The target is methylated-DNA--protein-cysteine methyltransferase from Vibrionaceae.

Target sequence: MPNFDDQIYAVLIQIPSGKVTTYGDVAKLAGFPRHARHVGKLLGSLPKDSKLPWFRVINSSGMISLKGESFVRQREKLLDDGVEVKENGAVSLRRFKWDGEPA

Starting binder: SSLEMAALFVQMYRHPEEYTEAEIRRAFRELIEASGDPRQLLATARRVRELLPGATSEQLFEIVRELVEERLQ

A model of the two together, with the target as the first chain:
Amino acid sequence: MPNFDDQIYAVLIQIPSGKVTTYGDVAKLAGFPRHARHVGKLLGSLPKDSKLPWFRVINSSGMISLKGESFVRQREKLLDDGVEVKENGAVSLRRFKWDGEPA
Amino acid sequence: SSLEMAALFVQMYRHPEEYTEAEIRRAFRELIEASGDPRQLLATARRVRELLPGATSEQLFEIVRELVEERLQ
Repeated sequence: MPNFDDQIYAVLIQIPSGKVTTYGDVAKLAGFPRHARHVGKLLGSLPKDSKLPWFRVINSSGMISLKGESFVRQREKLLDDGVEVKENGAVSLRRFKWDGEPA
Repeated sequence: SSLEMAALFVQMYRHPEEYTEAEIRRAFRELIEASGDPRQLLATARRVRELLPGATSEQLFEIVRELVEERLQ
């Protein structure tokens, strides 16, 4: 049976290109709606060469929550993915939030 | 569901020593029968291969492709 980490990975691979979701929504979709902090910890532990779309996960305010080099890296990956990101890390959830439906 | 399919791939990818090839084939055959949509399973396998590269995901993709082709014939 898939554990919580397996479910988080499964949600990540479902996020379409050009869309974002939130830590809380990943946790909810993975079946553990009050565990958004665990999602953040798991994503932060991914190998540097991971191809999982960790960068498509932002906070519920529509902001990149990471700082420094990690902020720049996530913003660059989102821009490359076709997601508009302001200089302060803001993303329009109205325009870019994934509705949770599989592709 | 698509999430259930993805979760199974991820489980096998992250825990490869826990599954024999026969167990993998049976699990995917059961998914194909339950879902009725072998193309969705193949699409998930392709996505896993792309996002979780390595020998395990290549093996899983080949097994799924074979099973889907058998079902569609």

All structures and changes in binding described here are predictions, not measurements.

The first step combines S2->A, Q11->V and R14->E in the binder. S2 hydrogen-bonds to target Q14 and touches P102, Q11 lies against target M1 and P2, and R14 forms a salt bridge with target D6 while touching Y9. The predicted effect is strongly negative. No reliable bound arrangement emerges, perhaps partly because glutamate repels target D6.

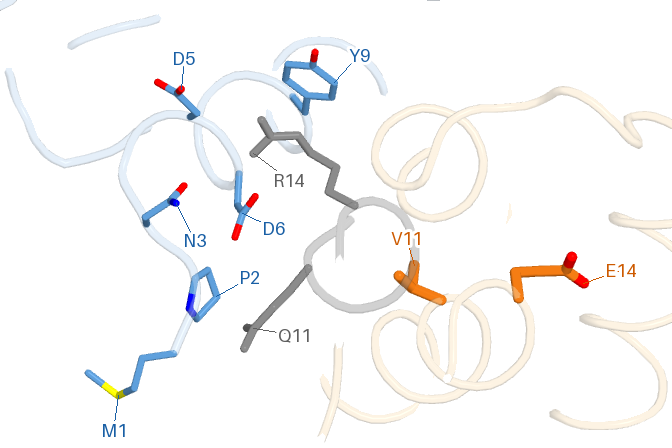
R14->E and Q11->V are overlaid on the starting pose near target M1, P2, D6 and Y9, with old side chains gray, new ones orange and target residues blue. Dashes in these pictures mark polar contacts in a single prediction; the text goes by what most predictions agree on, which may be fewer bonds.

The starting binder remains the parent sequence for A6->V, H15->T and L51->M. A6 touches target A10, H15 grazes target N3 and D6, and L51 rests against target I13. This variant is expected to be a much weaker binder. V6 adds target I13 and Q14, M51 adds target P53, and T15 makes no lasting contact, which leaves the cause unclear.

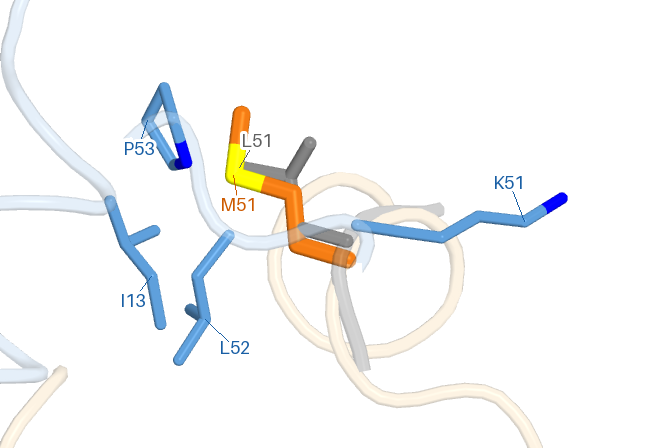
L51->M is shown with target I13, K51, L52 and P53.

Next come Q11->W, beside target M1 and P2, and R47->I and V48->F in helix 3. R47 hydrogen-bonds to the backbone of target I13 and I15, while V48 brushes I13. The model finds this variant far less likely to bind and cannot place it reliably. Isoleucine cannot supply those bonds, and the aromatic rings may crowd the interface.

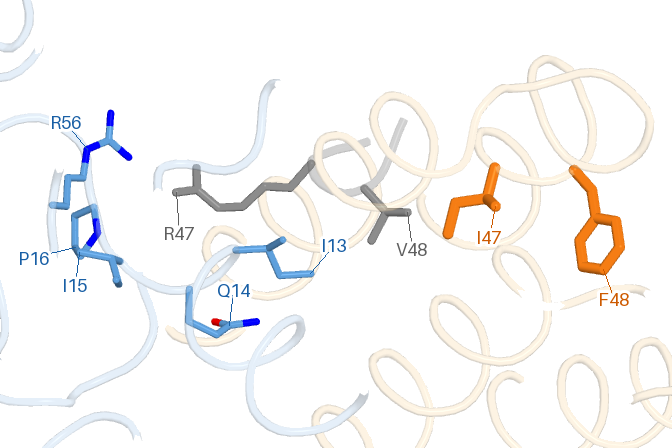
R47->I and V48->F are overlaid on the parent pose near target I13, I15 and R56.

A6->L alone enlarges the helix 1 alanine that faces target A10. The swap is predicted to be highly damaging. Leucine also reaches target I13 and Q14, but binder S2, L3 and V10 lose contacts as A7 and Q11 gain others, suggesting that its branched shape disturbs how the helix sits.

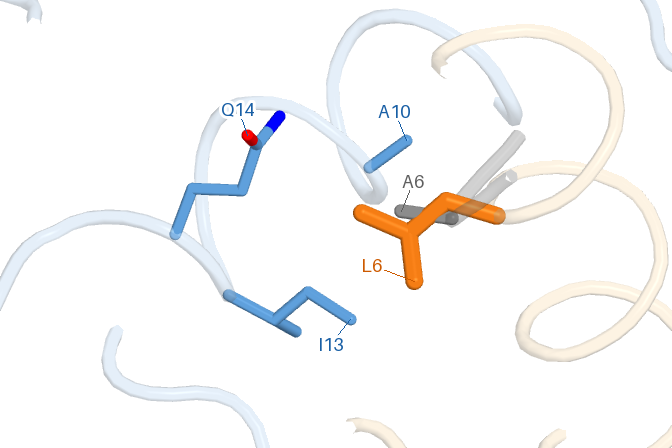
A6->L appears beside target A10, I13 and Q14.

S2->G and L51->W replace the serine bonded to target Q14 and the leucine against target I13. A much weaker binder is expected, with no dependable placement. Glycine may loosen the start of the helix, and tryptophan may be too bulky.

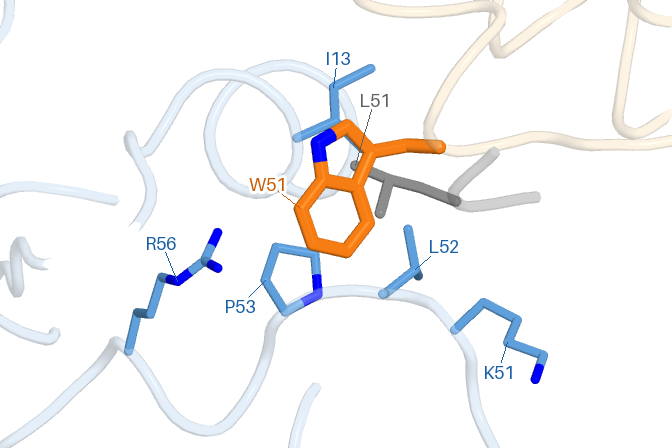
L51->W is drawn among target I13, L52, P53 and R56.

The following step pairs V10->M with R14->Y, where both original residues contact target D6 and Y9. The predicted effect is sharply negative. M10 extends to target A10 and I13, while Y14 keeps only target Y9. The added nonpolar contact probably cannot replace the salt bridge.

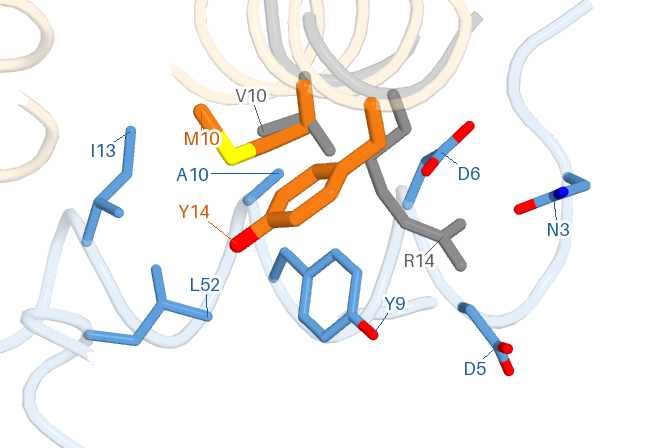
V10->M and R14->Y are shown with target D6, Y9, A10 and I13.

S2->H, A7->W and R14->M alter helix 1 where it meets target Q14, P2 and D6, respectively. By the model, this variant is far less likely to bind, and its position is uncertain. The missing positive charge or a large ring in alanine's space could be responsible.

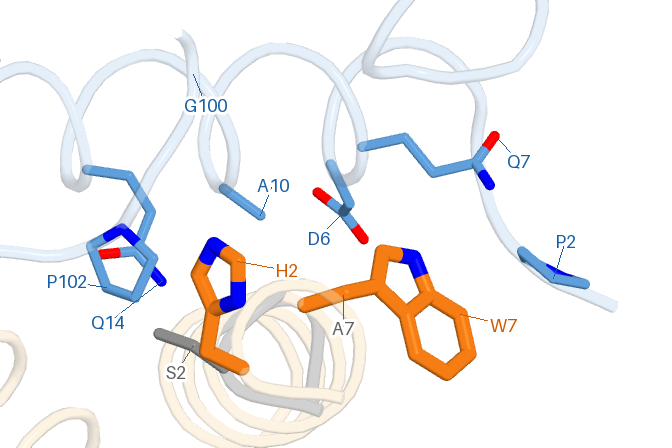
A7->W and S2->H appear near target P2, Q7, Q14 and P102.

R14->L changes only the arginine that pairs with target D6 and leans on Y9. This is predicted to be severely damaging, and no convincing complex forms. As a single swap, it gives the clearest evidence that R14 matters, probably through its charge and reach.

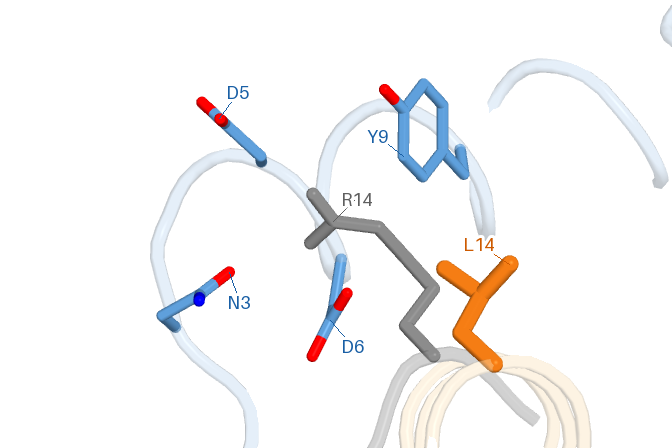
R14->L is drawn with target N3, D5, D6 and Y9.

Another step brings S2->A, Q11->K and D37->S. S2 bonds to target Q14, Q11 touches target M1 and P2, and loop residue D37 has no regular partner. The set is predicted to be tolerated, with essentially no change, and is not carried forward. A2 retains only target P102 and K11 skims target D6, so the lost contacts seem dispensable.

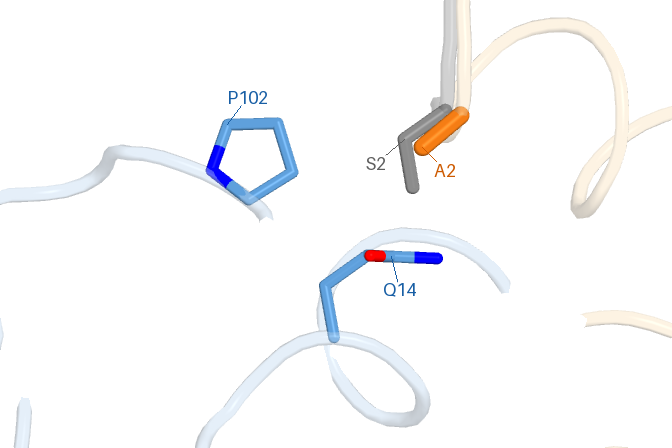
S2->A is shown beside target Q14 and P102.

Q11->N, V48->L and P53->E replace residues that touch target M1 and P2, brush target I13, and meet target K51, respectively. The predicted effect is strongly negative. Yet N11 hydrogen-bonds to target D6 and the M1 backbone, L48 contacts target I13, and E53 forms a salt bridge with target K51. Binder R47 loses its packing against target I13, possibly displaced by L48, but the contacts offer no firm explanation.

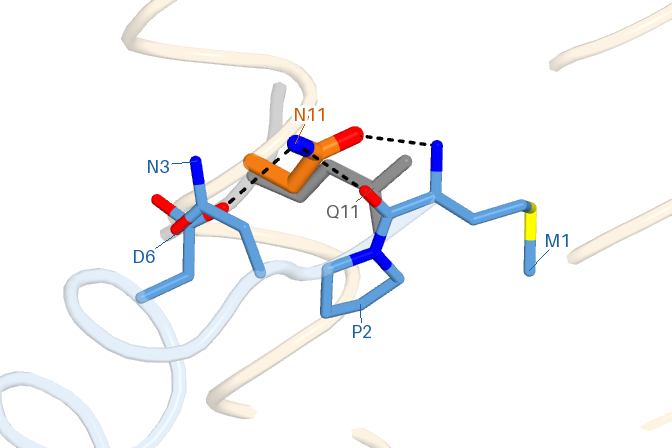
Q11->N appears with target M1, P2, N3 and D6.

L3->E and L51->V exchange two leucines, one against target A10 and V11, the other against target I13. The variant is expected to be a far weaker binder and has no trustworthy placement. A charge on a nonpolar patch and a shorter side chain could each erode hydrophobic packing.

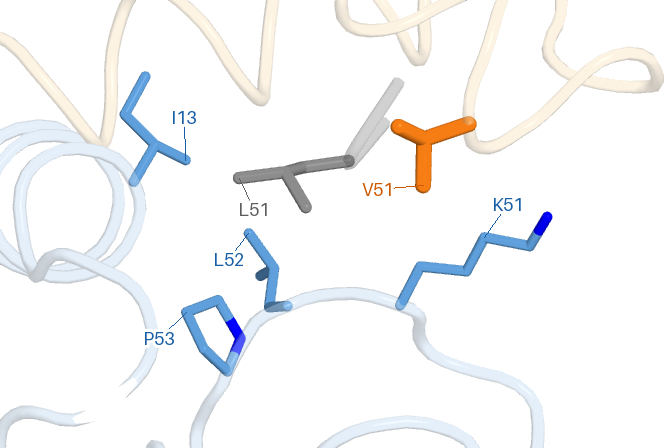
L51->V is overlaid on the parent pose near target I13, L52 and P53.

A7->I, V10->M and R14->M cover the stretch of helix 1 facing target P2, D6 and Y9. Together they are predicted to be very damaging. I7 adds target Q7 and A10, and M10 trades target D6 for A10 and I13. The salt bridge disappears, a likely cause, as does binder R47's packing against target I13.

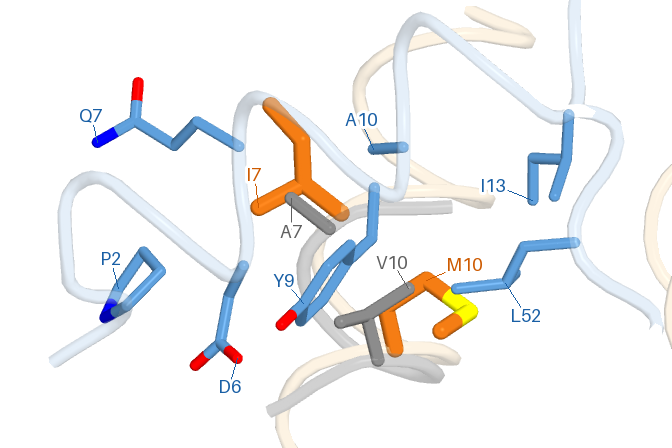
V10->M and A7->I are drawn with target P2, Q7, Y9, A10 and I13.

S2->A and A6->Y change the serine bonded to target Q14 and the alanine against target A10. This variant is expected to be a stronger binder and becomes the parent sequence. A2 keeps target P102, Y6 spans target A10, I13 and Q14, and binder L52 gains target I13, although L3 loses target V11. Leucine at position 6 reaches the same residues, so the flat ring may simply fit better, but its contribution is not isolated.

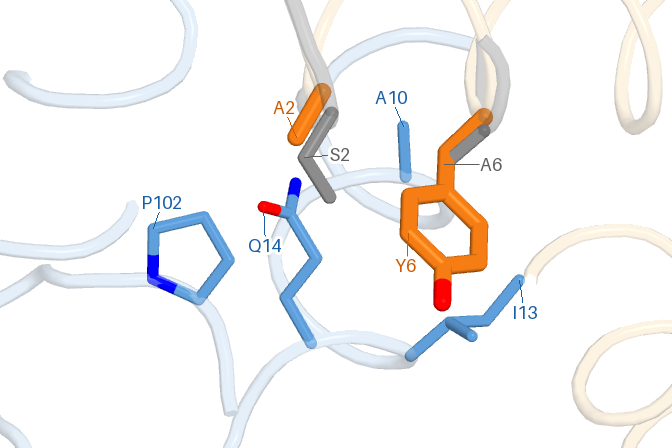
A6->Y and S2->A are shown with target A10, I13, Q14 and P102.

Q11->H replaces a glutamine that now hydrogen-bonds to the backbone of target M1 and touches M1 and P2. The predicted effect is positive, and the swap is kept. Histidine preserves those contacts and adds packing and a hydrogen bond with target D6, while binder L3 loses target A10. Asparagine makes similar bonds in an unfavorable combination, so the ring's fit may matter too.

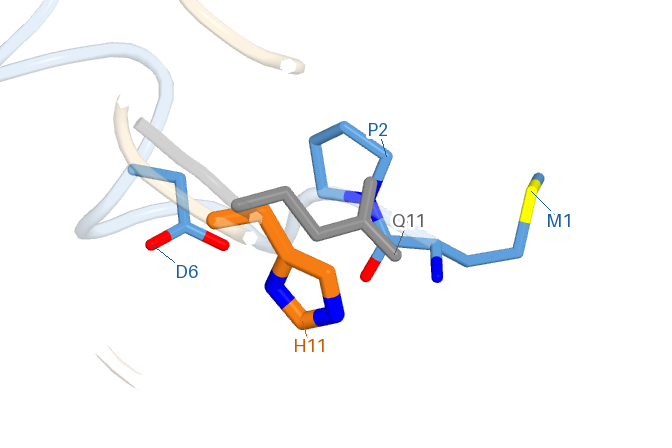
Q11->H appears beside target M1, P2 and D6.

A2->S and I24->K involve an alanine touching target P102 and a helix 2 isoleucine with no stable target contact. The model rates this variant much less likely to bind. Neither new residue holds a contact, the binder shifts, and its R47 loses both packing against target I13 and the bond to I15. Lysine may upset the binder's own hydrophobic packing.

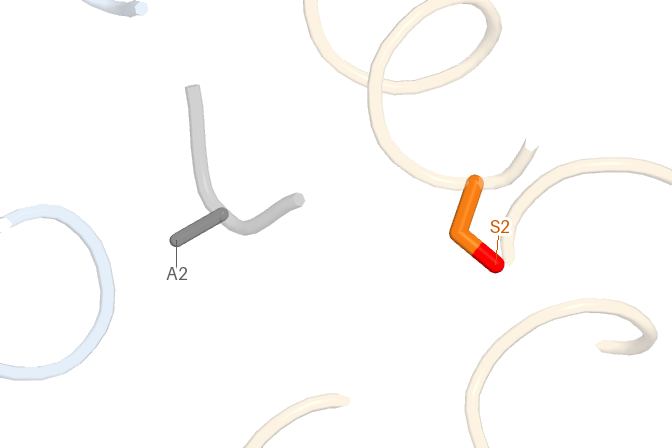
A2->S is shown with the old binder overlaid on the new pose and no target residue close enough to draw.

From the same parent sequence come A2->S, Y6->A and V48->A. A2 touches target P102, Y6 covers target A10, I13 and Q14, and V48 has no persistent partner. The combination is predicted to be advantageous and is carried forward. S2 keeps target P102, A6 retains only target A10, and A48 meets target I13. Binder L3 regains target A10 and V11, Y19 bonds to the target M1 backbone, and binder P53 leaves target K51. Smaller side chains may let the helices settle closer.

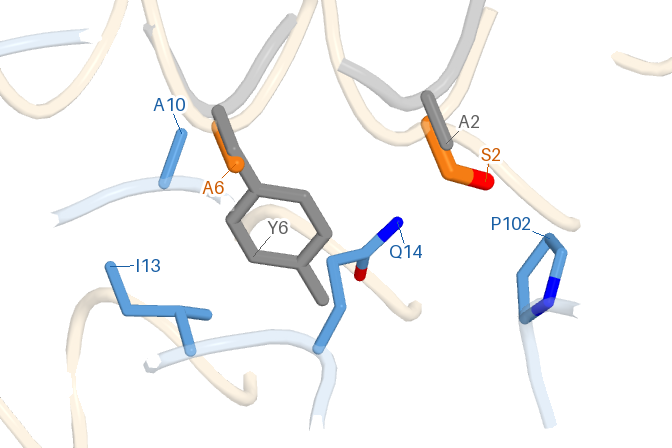
Y6->A and A2->S are drawn near target A10, I13, Q14 and P102.

S2->T, L3->K and R47->K alter the contacts with target P102, with A10 and V11, and with the I13 and I15 backbone, respectively. A weaker binder is expected. T2 bonds to target Q14, K3 turns to target A30 and the L29 backbone, and K47 touches target I13 without either hydrogen bond. Lysine apparently substitutes poorly for leucine's nonpolar surface, arginine's forked donor group, or both.

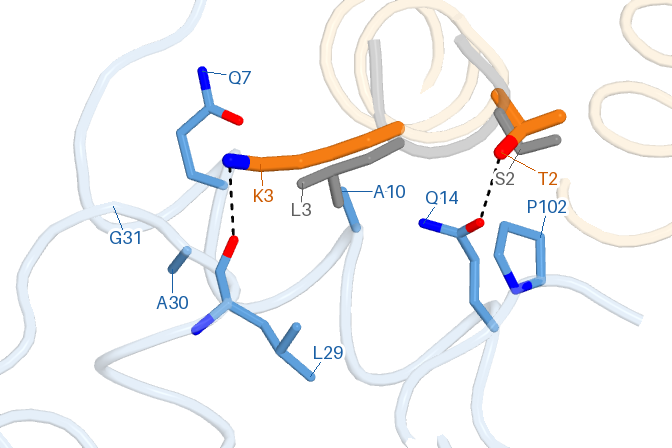
L3->K and S2->T appear with target A10, Q14, L29, A30 and P102.

A7->L, H11->W and R47->I replace the alanine against target P2, the histidine bonded to target M1 and D6, and the arginine bonded to target I13 and I15. The predicted effect is heavily negative. L7 adds target D6, Q7 and A10, W11 merely rests on target M1 and P2, and I47 grazes target I13. The lost hydrogen bonds probably outweigh a new one from binder H15 to target D6.

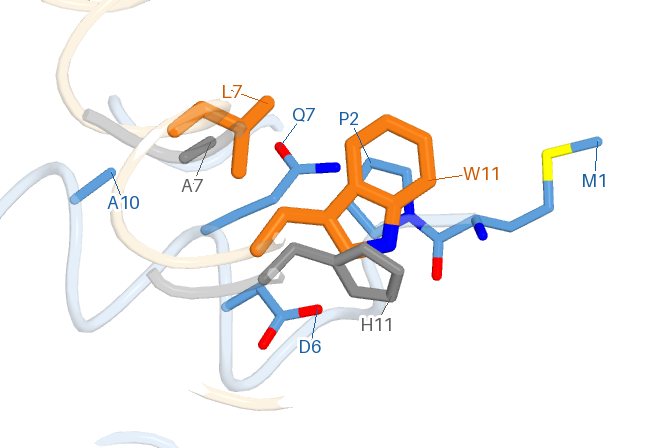
A7->L and H11->W are shown with target M1, P2, D6, Q7 and A10.

The best design differs from the start only by Q11->H and V48->A, and is expected to be a much stronger binder.

Its sequence is: SSLEMAALFVHMYRHPEEYTEAEIRRAFRELIEASGDPRQLLATARRARELLPGATSEQLFEIVRELVEERLQ

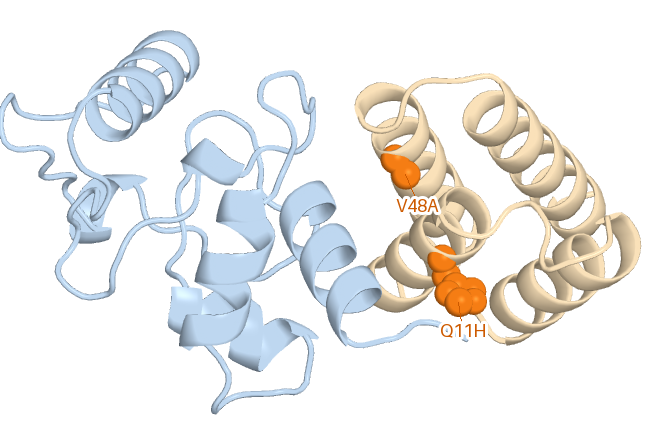
The whole final complex shows the target in pale blue, the binder in pale orange, and binder H11 and A48 as orange spheres.

The predictions favor a binder with polar anchors around a snug nonpolar center. R14 supplies a positive charge for target D6, and H11 hydrogen-bonds to target D6 and the M1 backbone. R47 bonds to the backbone of target I13 and I15, though its importance is inferred only from combined swaps. Hydrophobic L3, V10 and L51, with small A7 and A48, cover target P2, Y9, A10, V11 and I13. Binder position 2 accepts serine or alanine, and position 6 accepts alanine or, in one setting, tyrosine.

The predictions argue against removing either arginine, putting leucine at binder position 6, or charging positions 3 and 24. Larger side chains at binder positions 7, 10, 48 and 51 appear only in unfavorable combinations, so extra contacts alone are a poor guide to predicted affinity.